Biochemist: How can a small helical binder cover a greasy surface and also satisfy the positive charges beside it? That is the problem posed by this site on a DUF4225 domain-containing protein from Enterobacterales.

The target sequence is: MGTSAYSHLRYDLNNYIVELQRVATLAASFIIKDSIIRNEYLGEIDSSVRDYQSRFDAEMNPQKKMGIIEELKAELQLTQREYQMLRMKDRVIYAVTDVFEEHGVLKYAKVAGGVVGGGIEAWGGYRLSKLGKTLNLKAMRGVGIMLVAHGLNDVYESVSPLIYEHKEAGILRKIYREAAKLAGFDDDAGDLAYSGVDFSLTLYAAIRMPVLTQNPNRLALKYLGDQPGTGKLFRHASNDFISKWASRNGAMKLYFTGSTLYKAKAMFIDDGYKFND

The starting 65-residue minibinder is: DDEAEKIIKKMTPKELVKLMPDLIPKFIKKAADDDDDDDDDDDIDTIFDALMMIMYYLLKHIFNR

Predicted starting complex, target first:
Amino acid sequence: MGTSAYSHLRYDLNNYIVELQRVATLAASFIIKDSIIRNEYLGEIDSSVRDYQSRFDAEMNPQKKMGIIEELKAELQLTQREYQMLRMKDRVIYAVTDVFEEHGVLKYAKVAGGVVGGGIEAWGGYRLSKLGKTLNLKAMRGVGIMLVAHGLNDVYESVSPLIYEHKEAGILRKIYREAAKLAGFDDDAGDLAYSGVDFSLTLYAAIRMPVLTQNPNRLALKYLGDQPGTGKLFRHASNDFISKWASRNGAMKLYFTGSTLYKAKAMFIDDGYKFND
Amino acid sequence: DDEAEKIIKKMTPKELVKLMPDLIPKFIKKAADDDDDDDDDDDIDTIFDALMMIMYYLLKHIFNR
């Protein structure tokens, strides 16, 4: 049949849309804490809904209308499953993707050449601290906070010579220097501690930061390509995140290793850690 | 937000640089005291945004010189 079997197609479409919007609102309210990612997620859901409605309205063949409803149903079921899994708490979808990190870094990288490194460190640290809070990982949150502090201190130290006409140690470096003095060492030991912590934090972030990667086993992505609302922003942490090191190919791992060893030599063997104010 | 940016926009480069040593420890202290209170997250974000605005306007003064 018949026409009576197909008379409920609009009703079924509307019901699945309402349920998708309900689950998305729950996810946006309880799972996604970053307002930028939350707004993008809800925007992708809205775009998906409009796409389903437009395709349904344009399609004249009832069998193909049923196919569109089955696509929508599959997306709803996937979204419900991911929401339920993430609600079990301990693996959170609040992911920093390369796209969001790139956009955040680009915002500040367009400002000036002399402070770009410190600004990148601070922005990356901010994103890492929010990810650590969302994933309930205190160490990651602490590293993120320290990266913000070190990055902003680096910005201060880079800008202050242009304004004060001499090198001015930032407050964070002064704290490291005072701790070194209390332990019976000098300012150079404090500078070594500052630079050693900064290098270690940066290395941690460069290796351990979770990267959102496409899950190749997710049926909707395999079958439907880059369908909005299913792909990039709403992911289960255990299936869609890998360490940044694991995401690099062999050539990039070699390049990173060589670059890191060169930086370590310049900083700690060639005494680049010394501030010399 | 808009009120903080309005104030920061009018400040001289020397005034802006002098704010950073005060705000960085405030960020660290507030972030360390966070017990998953959403109000604390808003305070942390506010301090971070202020620091980013200071950096932006400092660099604008330097480049537009």
């Amino acid at each position: 049949m018949g026409t009576s079997a197909y008379s409920h197609l609009r009703y079924d479409l509307n019901n699945y849309i309402v349920e998708l919007q309900r689950v998305a609102t729950l996810a946006a309210s309880f799972i996604i804490k970053d307002s930028i990612i939350r707004n993008e997620y809800l925007g992708e859901i809205d775009s998906s809904v409009r796409d389903y409605q437009s395709r349904f309205d344009a399609e004249m063949n009832p069998q193909k209308k049923m196919g569109i409803i089955e696509e929508l149903k599959a997306e709803l079921q996937l979204t419900q499953r991911e929401y339920q899994m993430l609600r079990m708490k301990d693996r959170v979808i609040y992911a920093v993707t390369d796209v969001f990190e790139e956009h955040g870094v680009l915002k500040y990288a367009k400002v000036a050449g002399g402070v770009v490194g410190g600004g990148i460190e601070a922005w990356g640290g901010y994103r890492l601290s929010k990810l650590g809070k969302t994933l309930n990982l205190k160490a990651m949150r602490g590293v993120g906070i320290m990266l913000v502090a070190h990055g902003l201190n680096d910005v201060y130290e880079s800008v202050s010579p242009l304004i004060y006409e001499h090198k001015e140690a930032g407050i964070l470096r002064k704290i490291y220097r005072e701790a070194a003095k209390l332990a019976g060492f000098d300012d150079d030991a404090g500078d070594l501690a500052y630079s050693g912590v900064d290098f270690s934090l940066t290395l941690y972030a460069a290796i351990r930061m979770p990267v959102l990667t496409q899950n190749p086993n997710r049926l909707a992505l395999k079958y439907l390509g880059d369908q909005p609302g299913t792909g990039k922003l709403f992911r289960h942490a255990s299936n869609d995140f890998i360490s940044k090191w694991a995401s690099r190919n062999g050539a990039m791992k070699l390049y990173f290793t060589g670059s890191t060893l060169y930086k370590a030599k310049a900083m700690f063997i060639d005494d680049g850690y010394k501030f010399n104010d | 937000d808009d009120e903080a940016e309005k104030i920061i926009k009018k400040m001289t480069p020397k005034e802006l640089v002098k704010l950073m040593p005060d705000l960085i420890p405030k960020f660290i202290k507030k972030a360390a005291d966070d017990d998953d209170d959403d109000d604390d997250d808003d305070d942390i974000d506010t301090i971070f945004d202020a620091l980013m605005m200071i950096m932006y306007y400092l660099l604008k003064h330097i480049f537009n010189r």

Structural biologist: Every structure and outcome here is a computed prediction, not a measurement. The binder's second and third helices lie against a largely nonpolar stretch of the target that includes Val148, Leu152, Tyr156 and Val159. Its acidic loop and the start of its third helix face the target's Lys130, Lys133 and Arg141. We compare each candidate with the reference, meaning the best design so far.

Biochemist: What does F27V do to the starting design?

Structural biologist: It is expected to hurt, so the reference stays. The binder's Phe27, in the second helix, rests against target Val148. With valine there is no reliable placement of the binder, so I can only suggest that the side chain is too short.

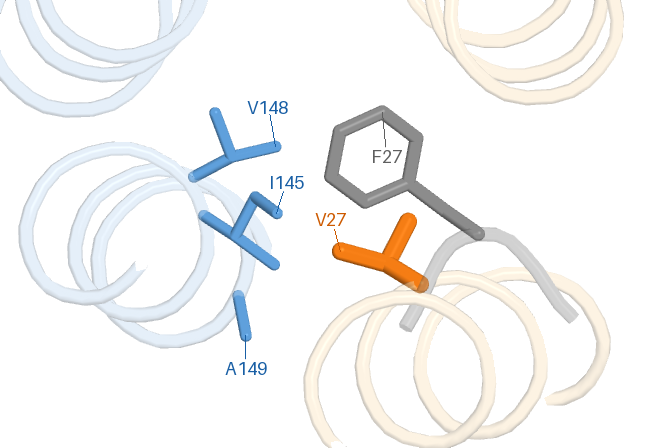
F27V near target Ile145, Val148 and Ala149, with the old side chain gray, the new one orange and target residues blue. The close-ups each come from a single predicted structure, whose polar contacts are dashed; the text counts only contacts that most of the models share.

Biochemist: And A31I, a turn further along?

Structural biologist: This candidate is expected to be a weaker binder and is dropped. Binder Ala31 touches target Ile145, and its backbone hydrogen-bonds to Arg141. Isoleucine may crowd that spot, though the resulting complex is too uncertain to show it.

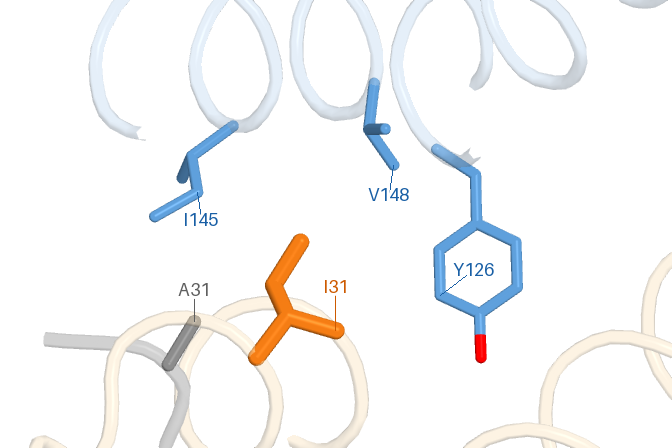
A31I beside target Tyr126, Ile145 and Val148.

Biochemist: What about V17L?

Structural biologist: That change is expected to help greatly, and it gives us a new reference. In the binder's second helix, Val17 meets target Tyr156, Ile163 and Tyr164. Leucine keeps those partners and also reaches Val159 and Ser160, so its extra length probably fills this mostly hydrophobic patch better. Elsewhere, binder Met20 gains target Leu152, while binder Phe48 loses Trp123.

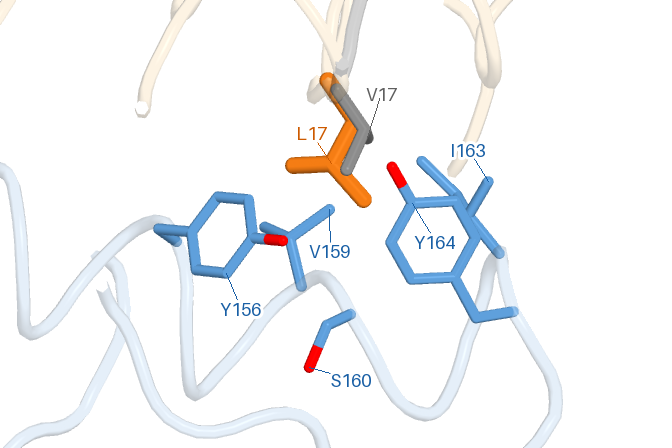
V17L among target Tyr156, Val159, Ser160, Ile163 and Tyr164.

Biochemist: How does D34A/D41E fare?

Structural biologist: It is expected to be a stronger binder, and both changes are kept. Binder loop position 34 only grazes target Arg141, before and after. In the third helix, Asp41 forms a salt bridge with target Lys133, whereas the longer glutamate bridges to Lys130, Lys133 and Arg141. Binder Phe48 also regains target Trp123. The added reach is a plausible reason, but neither change is seen alone.

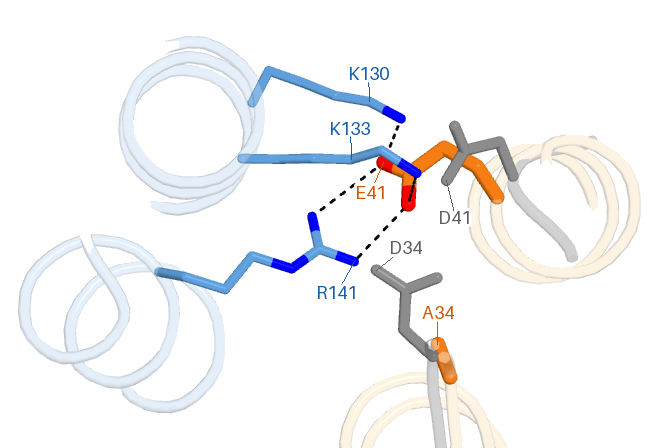
D34A/D41E with target Lys130, Lys133 and Arg141.

Biochemist: What happens with F27M?

Structural biologist: Methionine is expected to hurt badly, so Phe27 stays. The ring now contacts target Ile145 and Val148; methionine touches both and adds Ala149. Farther off, binder Asp36 and Asp45 gain salt bridges, Glu41 loses its bridge to target Lys130, and binder Met20 leaves target Val155. These mixed shifts don't explain so large a setback.

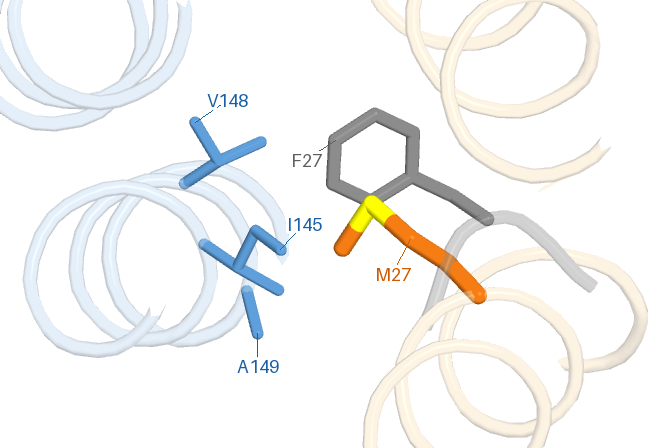
F27M against target Ile145, Val148 and Ala149.

Biochemist: And I62V/R65Y, at the binder's C-terminus?

Structural biologist: No real difference is expected, and the reference stands. Binder Ile62 contacts target Val159 and Leu162, while valine contacts Leu162 and Ile163, apparently an even hydrophobic trade. Neither arginine nor tyrosine at position 65 finds a lasting partner.

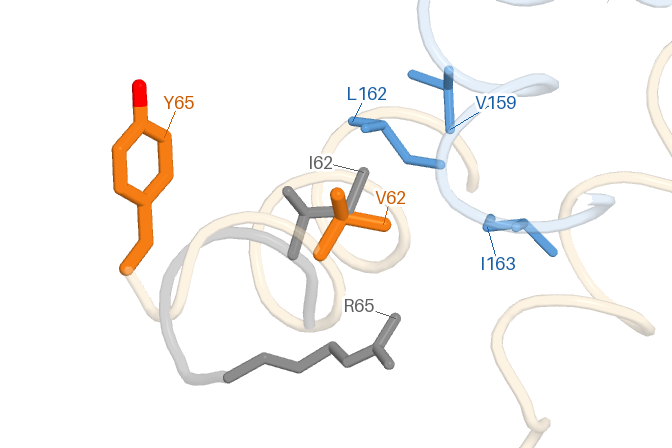
I62V/R65Y with target Val159, Leu162 and Ile163.

Biochemist: What does D45I do?

Structural biologist: It is expected to make a much weaker binder and is set aside. Asp45, in the binder's third helix, hydrogen-bonds to target Tyr126 and pairs with Lys130. Isoleucine can do neither and only brushes them, which probably accounts for the cost. Binder Glu41 also loses its bridge to Lys130, and binder Phe27 loses target Ile145.

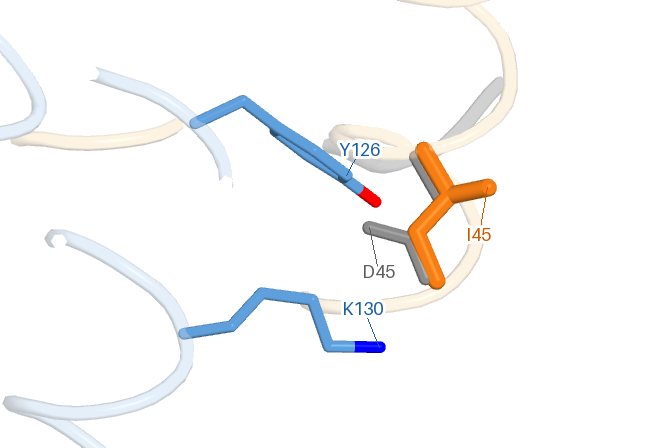
D45I beside target Tyr126 and Lys130.

Biochemist: How about A34L/D36G in the loop?

Structural biologist: The pair is expected to hurt and isn't kept. Binder Ala34 and Asp36 hardly engage the target. Leu34 now leans on target Lys138, and the Gly36 backbone hydrogen-bonds to target Lys133, but binder Glu41 loses its salt bridge to that same Lys133. This loss, or a floppier loop, may outweigh the new contacts.

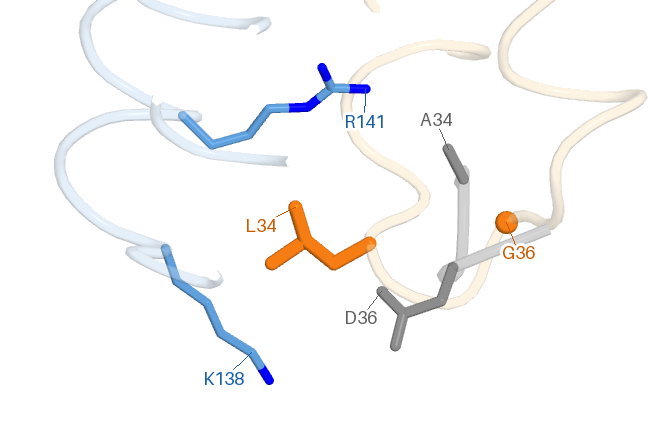
A34L/D36G near target Lys138 and Arg141, with the old binder laid onto the new pose.

Biochemist: What comes of K14A/F48Q?

Structural biologist: Together they are expected to help, and this becomes the reference. Binder Lys14 lies against target Ile163, which alanine scarcely reaches. In the third helix, Phe48 contacts target Trp123, Tyr126 and Val148; glutamine keeps Tyr126 and adds a hydrogen bond to Ser129. Binder Asp36 and Asp42 gain salt bridges to target Lys138 and Lys133, respectively, although binder Met20 and Ile24 lose some packing and Glu41 loses its bridge to target Lys130. An amide may suit this border between greasy and charged surfaces, but the credit belongs to the pair.

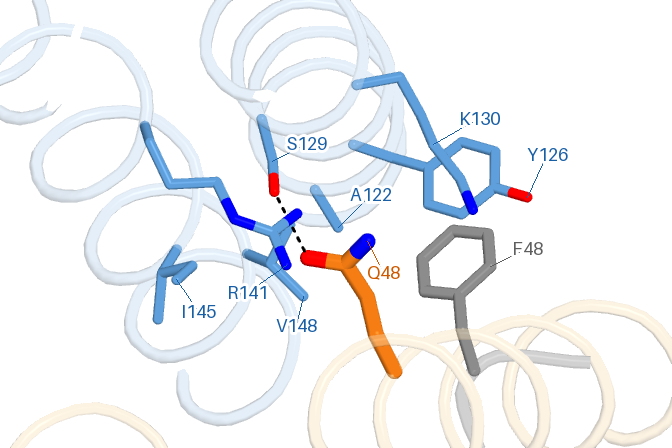
F48Q amid target residues including Tyr126, Ser129 and Val148.

Biochemist: And M20L/E41Q?

Structural biologist: Binding is expected to stay about level, so the reference holds. Binder Met20 touches target Leu152 and Tyr156, and leucine keeps only Tyr156, while binder Ile24 picks up target Leu172. At position 41, glutamine replaces the salt bridge to target Arg141 with hydrogen bonds, suggesting that a neutral polar group can serve there.

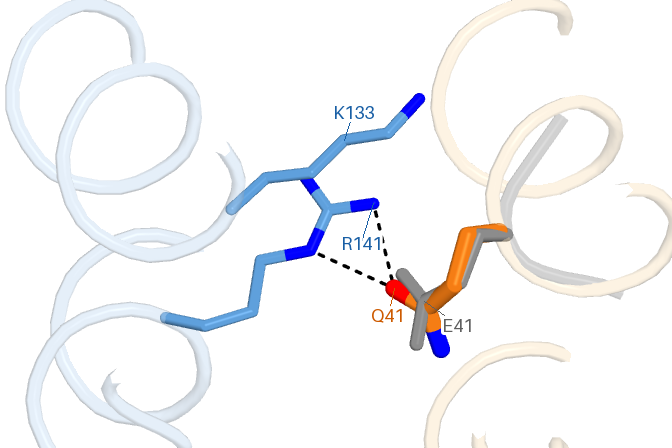
E41Q with target Lys133 and Arg141.

Biochemist: Where does A31Q/L58Y land?

Structural biologist: It is expected to be a far weaker binder and is discarded. Binder Ala31 sits against target Ile145, and binder Leu58 against target Val159. Both replacements are larger and more polar, so either could disturb a close nonpolar fit, but there is no dependable model of the new complex.

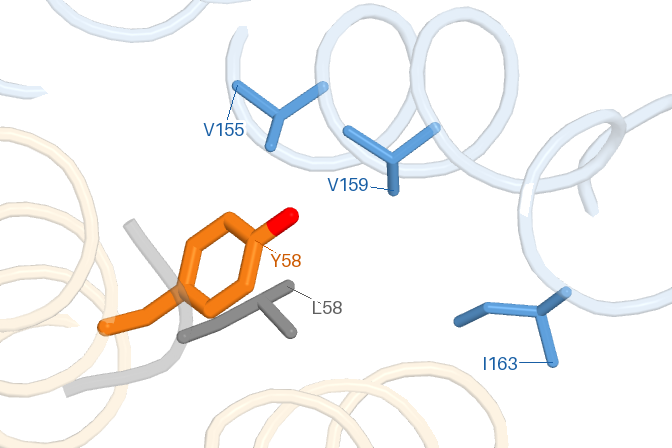
L58Y near target Val155, Val159 and Ile163.

Biochemist: What about L51E?

Structural biologist: Glutamate is expected to hurt, and leucine remains. Either side chain reaches target Leu152 from the binder's third helix, and binder Met20 and Ile44 even gain contacts. The likely penalty is stripping water from a carboxylate to place it against hydrocarbon.

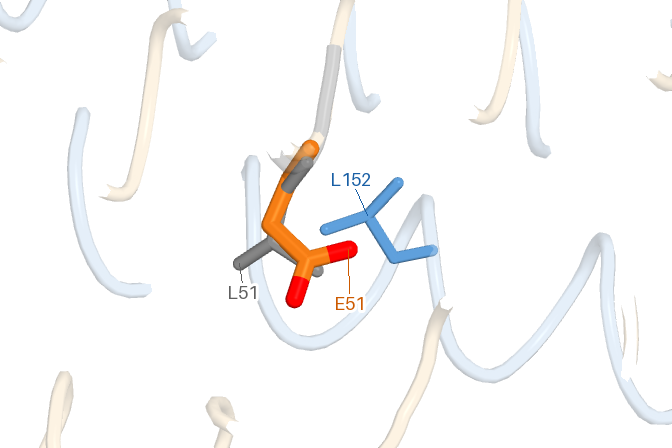
L51E against target Leu152.

Biochemist: How does I24S/F27Y compare?

Structural biologist: A weaker binder is expected, so neither change carries forward. Binder Ile24 contacts target Leu152 and Ile171, whereas serine merely skims Ile171. Tyrosine at 27 preserves the contacts with target Ile145 and Val148, but neighbouring binder Ile28 loses target Ala149. Lost hydrophobic packing seems the likeliest cause, though the tyrosine hydroxyl could contribute.

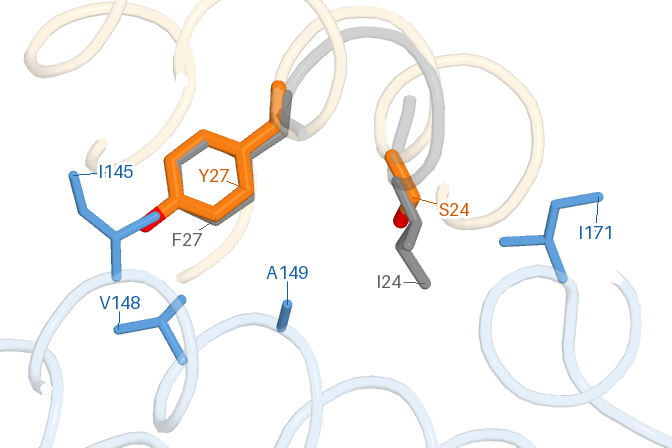
I24S/F27Y with target Ile145, Val148, Ala149 and Ile171, the old binder superimposed on the new pose.

Biochemist: What is the effect of D49L/M52I?

Structural biologist: This pair is expected to hurt severely and is left behind. Asp49, in the binder's third helix, hydrogen-bonds to target Tyr126 and forms a salt bridge with Lys130; leucine gives up both bonds. Methionine and isoleucine at 52 each contact target Ala122, Trp123 and Tyr126. That points toward the missing carboxylate, without ruling out a cost from isoleucine's branching.

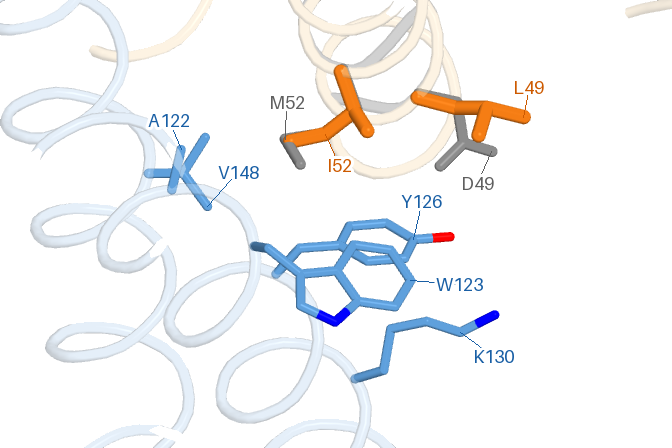
D49L/M52I beside target Ala122, Trp123, Tyr126 and Lys130.

Biochemist: And E41V/L58R?

Structural biologist: That candidate is expected to be a much weaker binder, leaving the reference in place. Valine cannot make binder Glu41's salt bridge to target Arg141, and arginine brings a charge to where binder Leu58 meets target Val159. Either mismatch could matter, but the binder's position is too uncertain to describe new contacts.

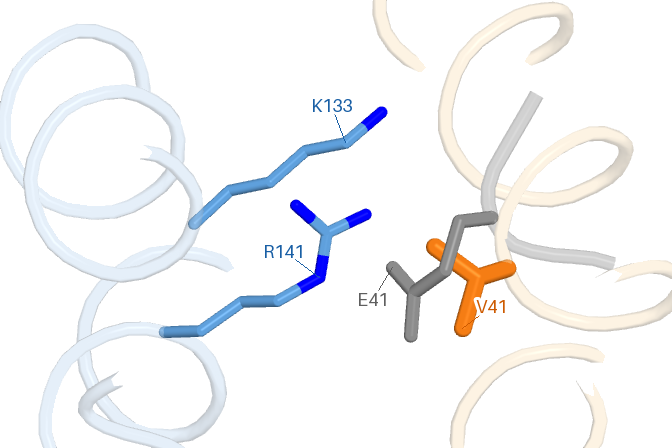
E41V near target Lys133 and Arg141.

Biochemist: What does K18M/F27L give?

Structural biologist: It is expected to bind about as well, and the reference is unchanged. Binder position 18 only brushes target Tyr164 with either residue. Leucine at 27 keeps target Ile145 but loses Val148, while binder Ile24 and Ile44 gain target Ala149 and Ile145, respectively. So an aromatic ring seems dispensable, at least in this pairing.

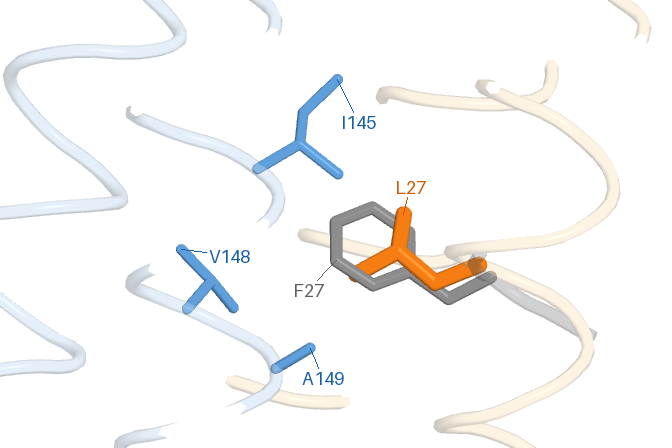
F27L beside target Ile145, Val148 and Ala149.

Biochemist: How about P25L?

Structural biologist: It is expected neither to help nor to hurt, and isn't adopted. Pro25, in the binder's second helix, rests on target Ile171; leucine makes only glancing contact with Ile171 and Ile175. Binder Phe27 gains target Ala149, which may compensate.

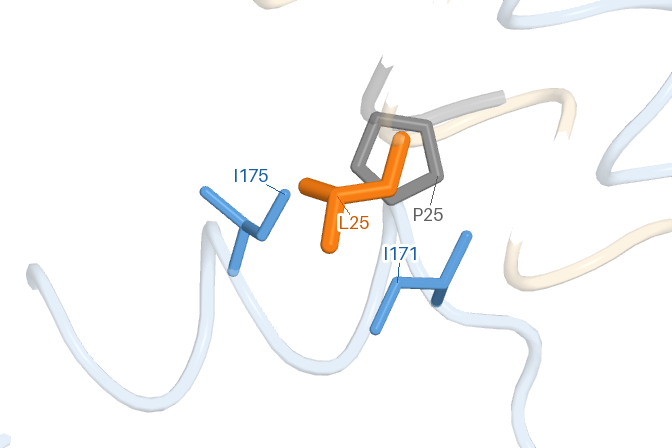
P25L near target Ile171 and Ile175.

Biochemist: Which design comes out best overall?

Structural biologist: The one carrying K14A/V17L/D34A/D41E/F48Q. It is expected to be a much stronger binder than the start, and its interface is predicted with confidence.

Its sequence is: DDEAEKIIKKMTPAELLKLMPDLIPKFIKKAADADDDDDDEDDIDTIQDALMMIMYYLLKHIFNR

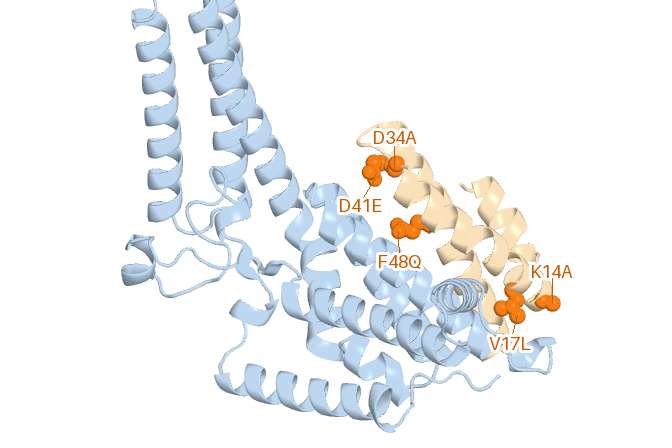
The whole final complex, with the target pale blue, the binder pale orange and side chains that differ from the start as orange spheres.

Biochemist: So what does this target want from a binder?

Structural biologist: The predictions favor well-fitted hydrophobic side chains along the nonpolar stretch. The clearest case is leucine at binder position 17, reaching target Tyr156, Val159 and Ile163. Binder Ile24 and Leu51 cover target Leu152, and binder Leu58 covers target Val159. Near target Ile145, the predictions favor a small alanine at 31 and phenylalanine at 27, with leucine a possible substitute for the ring.

At the basic edge, they favor aspartates at binder positions 45 and 49, facing target Tyr126 and Lys130, and glutamate or perhaps glutamine at 41, facing target Arg141. Glutamine at 48, seen only alongside alanine at 14, supplies a hydrogen bond to target Ser129.

They argue against valine or methionine at binder position 27, isoleucine at 31 or 45, and a negative charge at 51. Less certainly, because the changes come in pairs, they discourage serine at 24, hydrophobic replacements at 41 or 49, tyrosine or arginine at 58, and leucine at 34 with glycine at 36.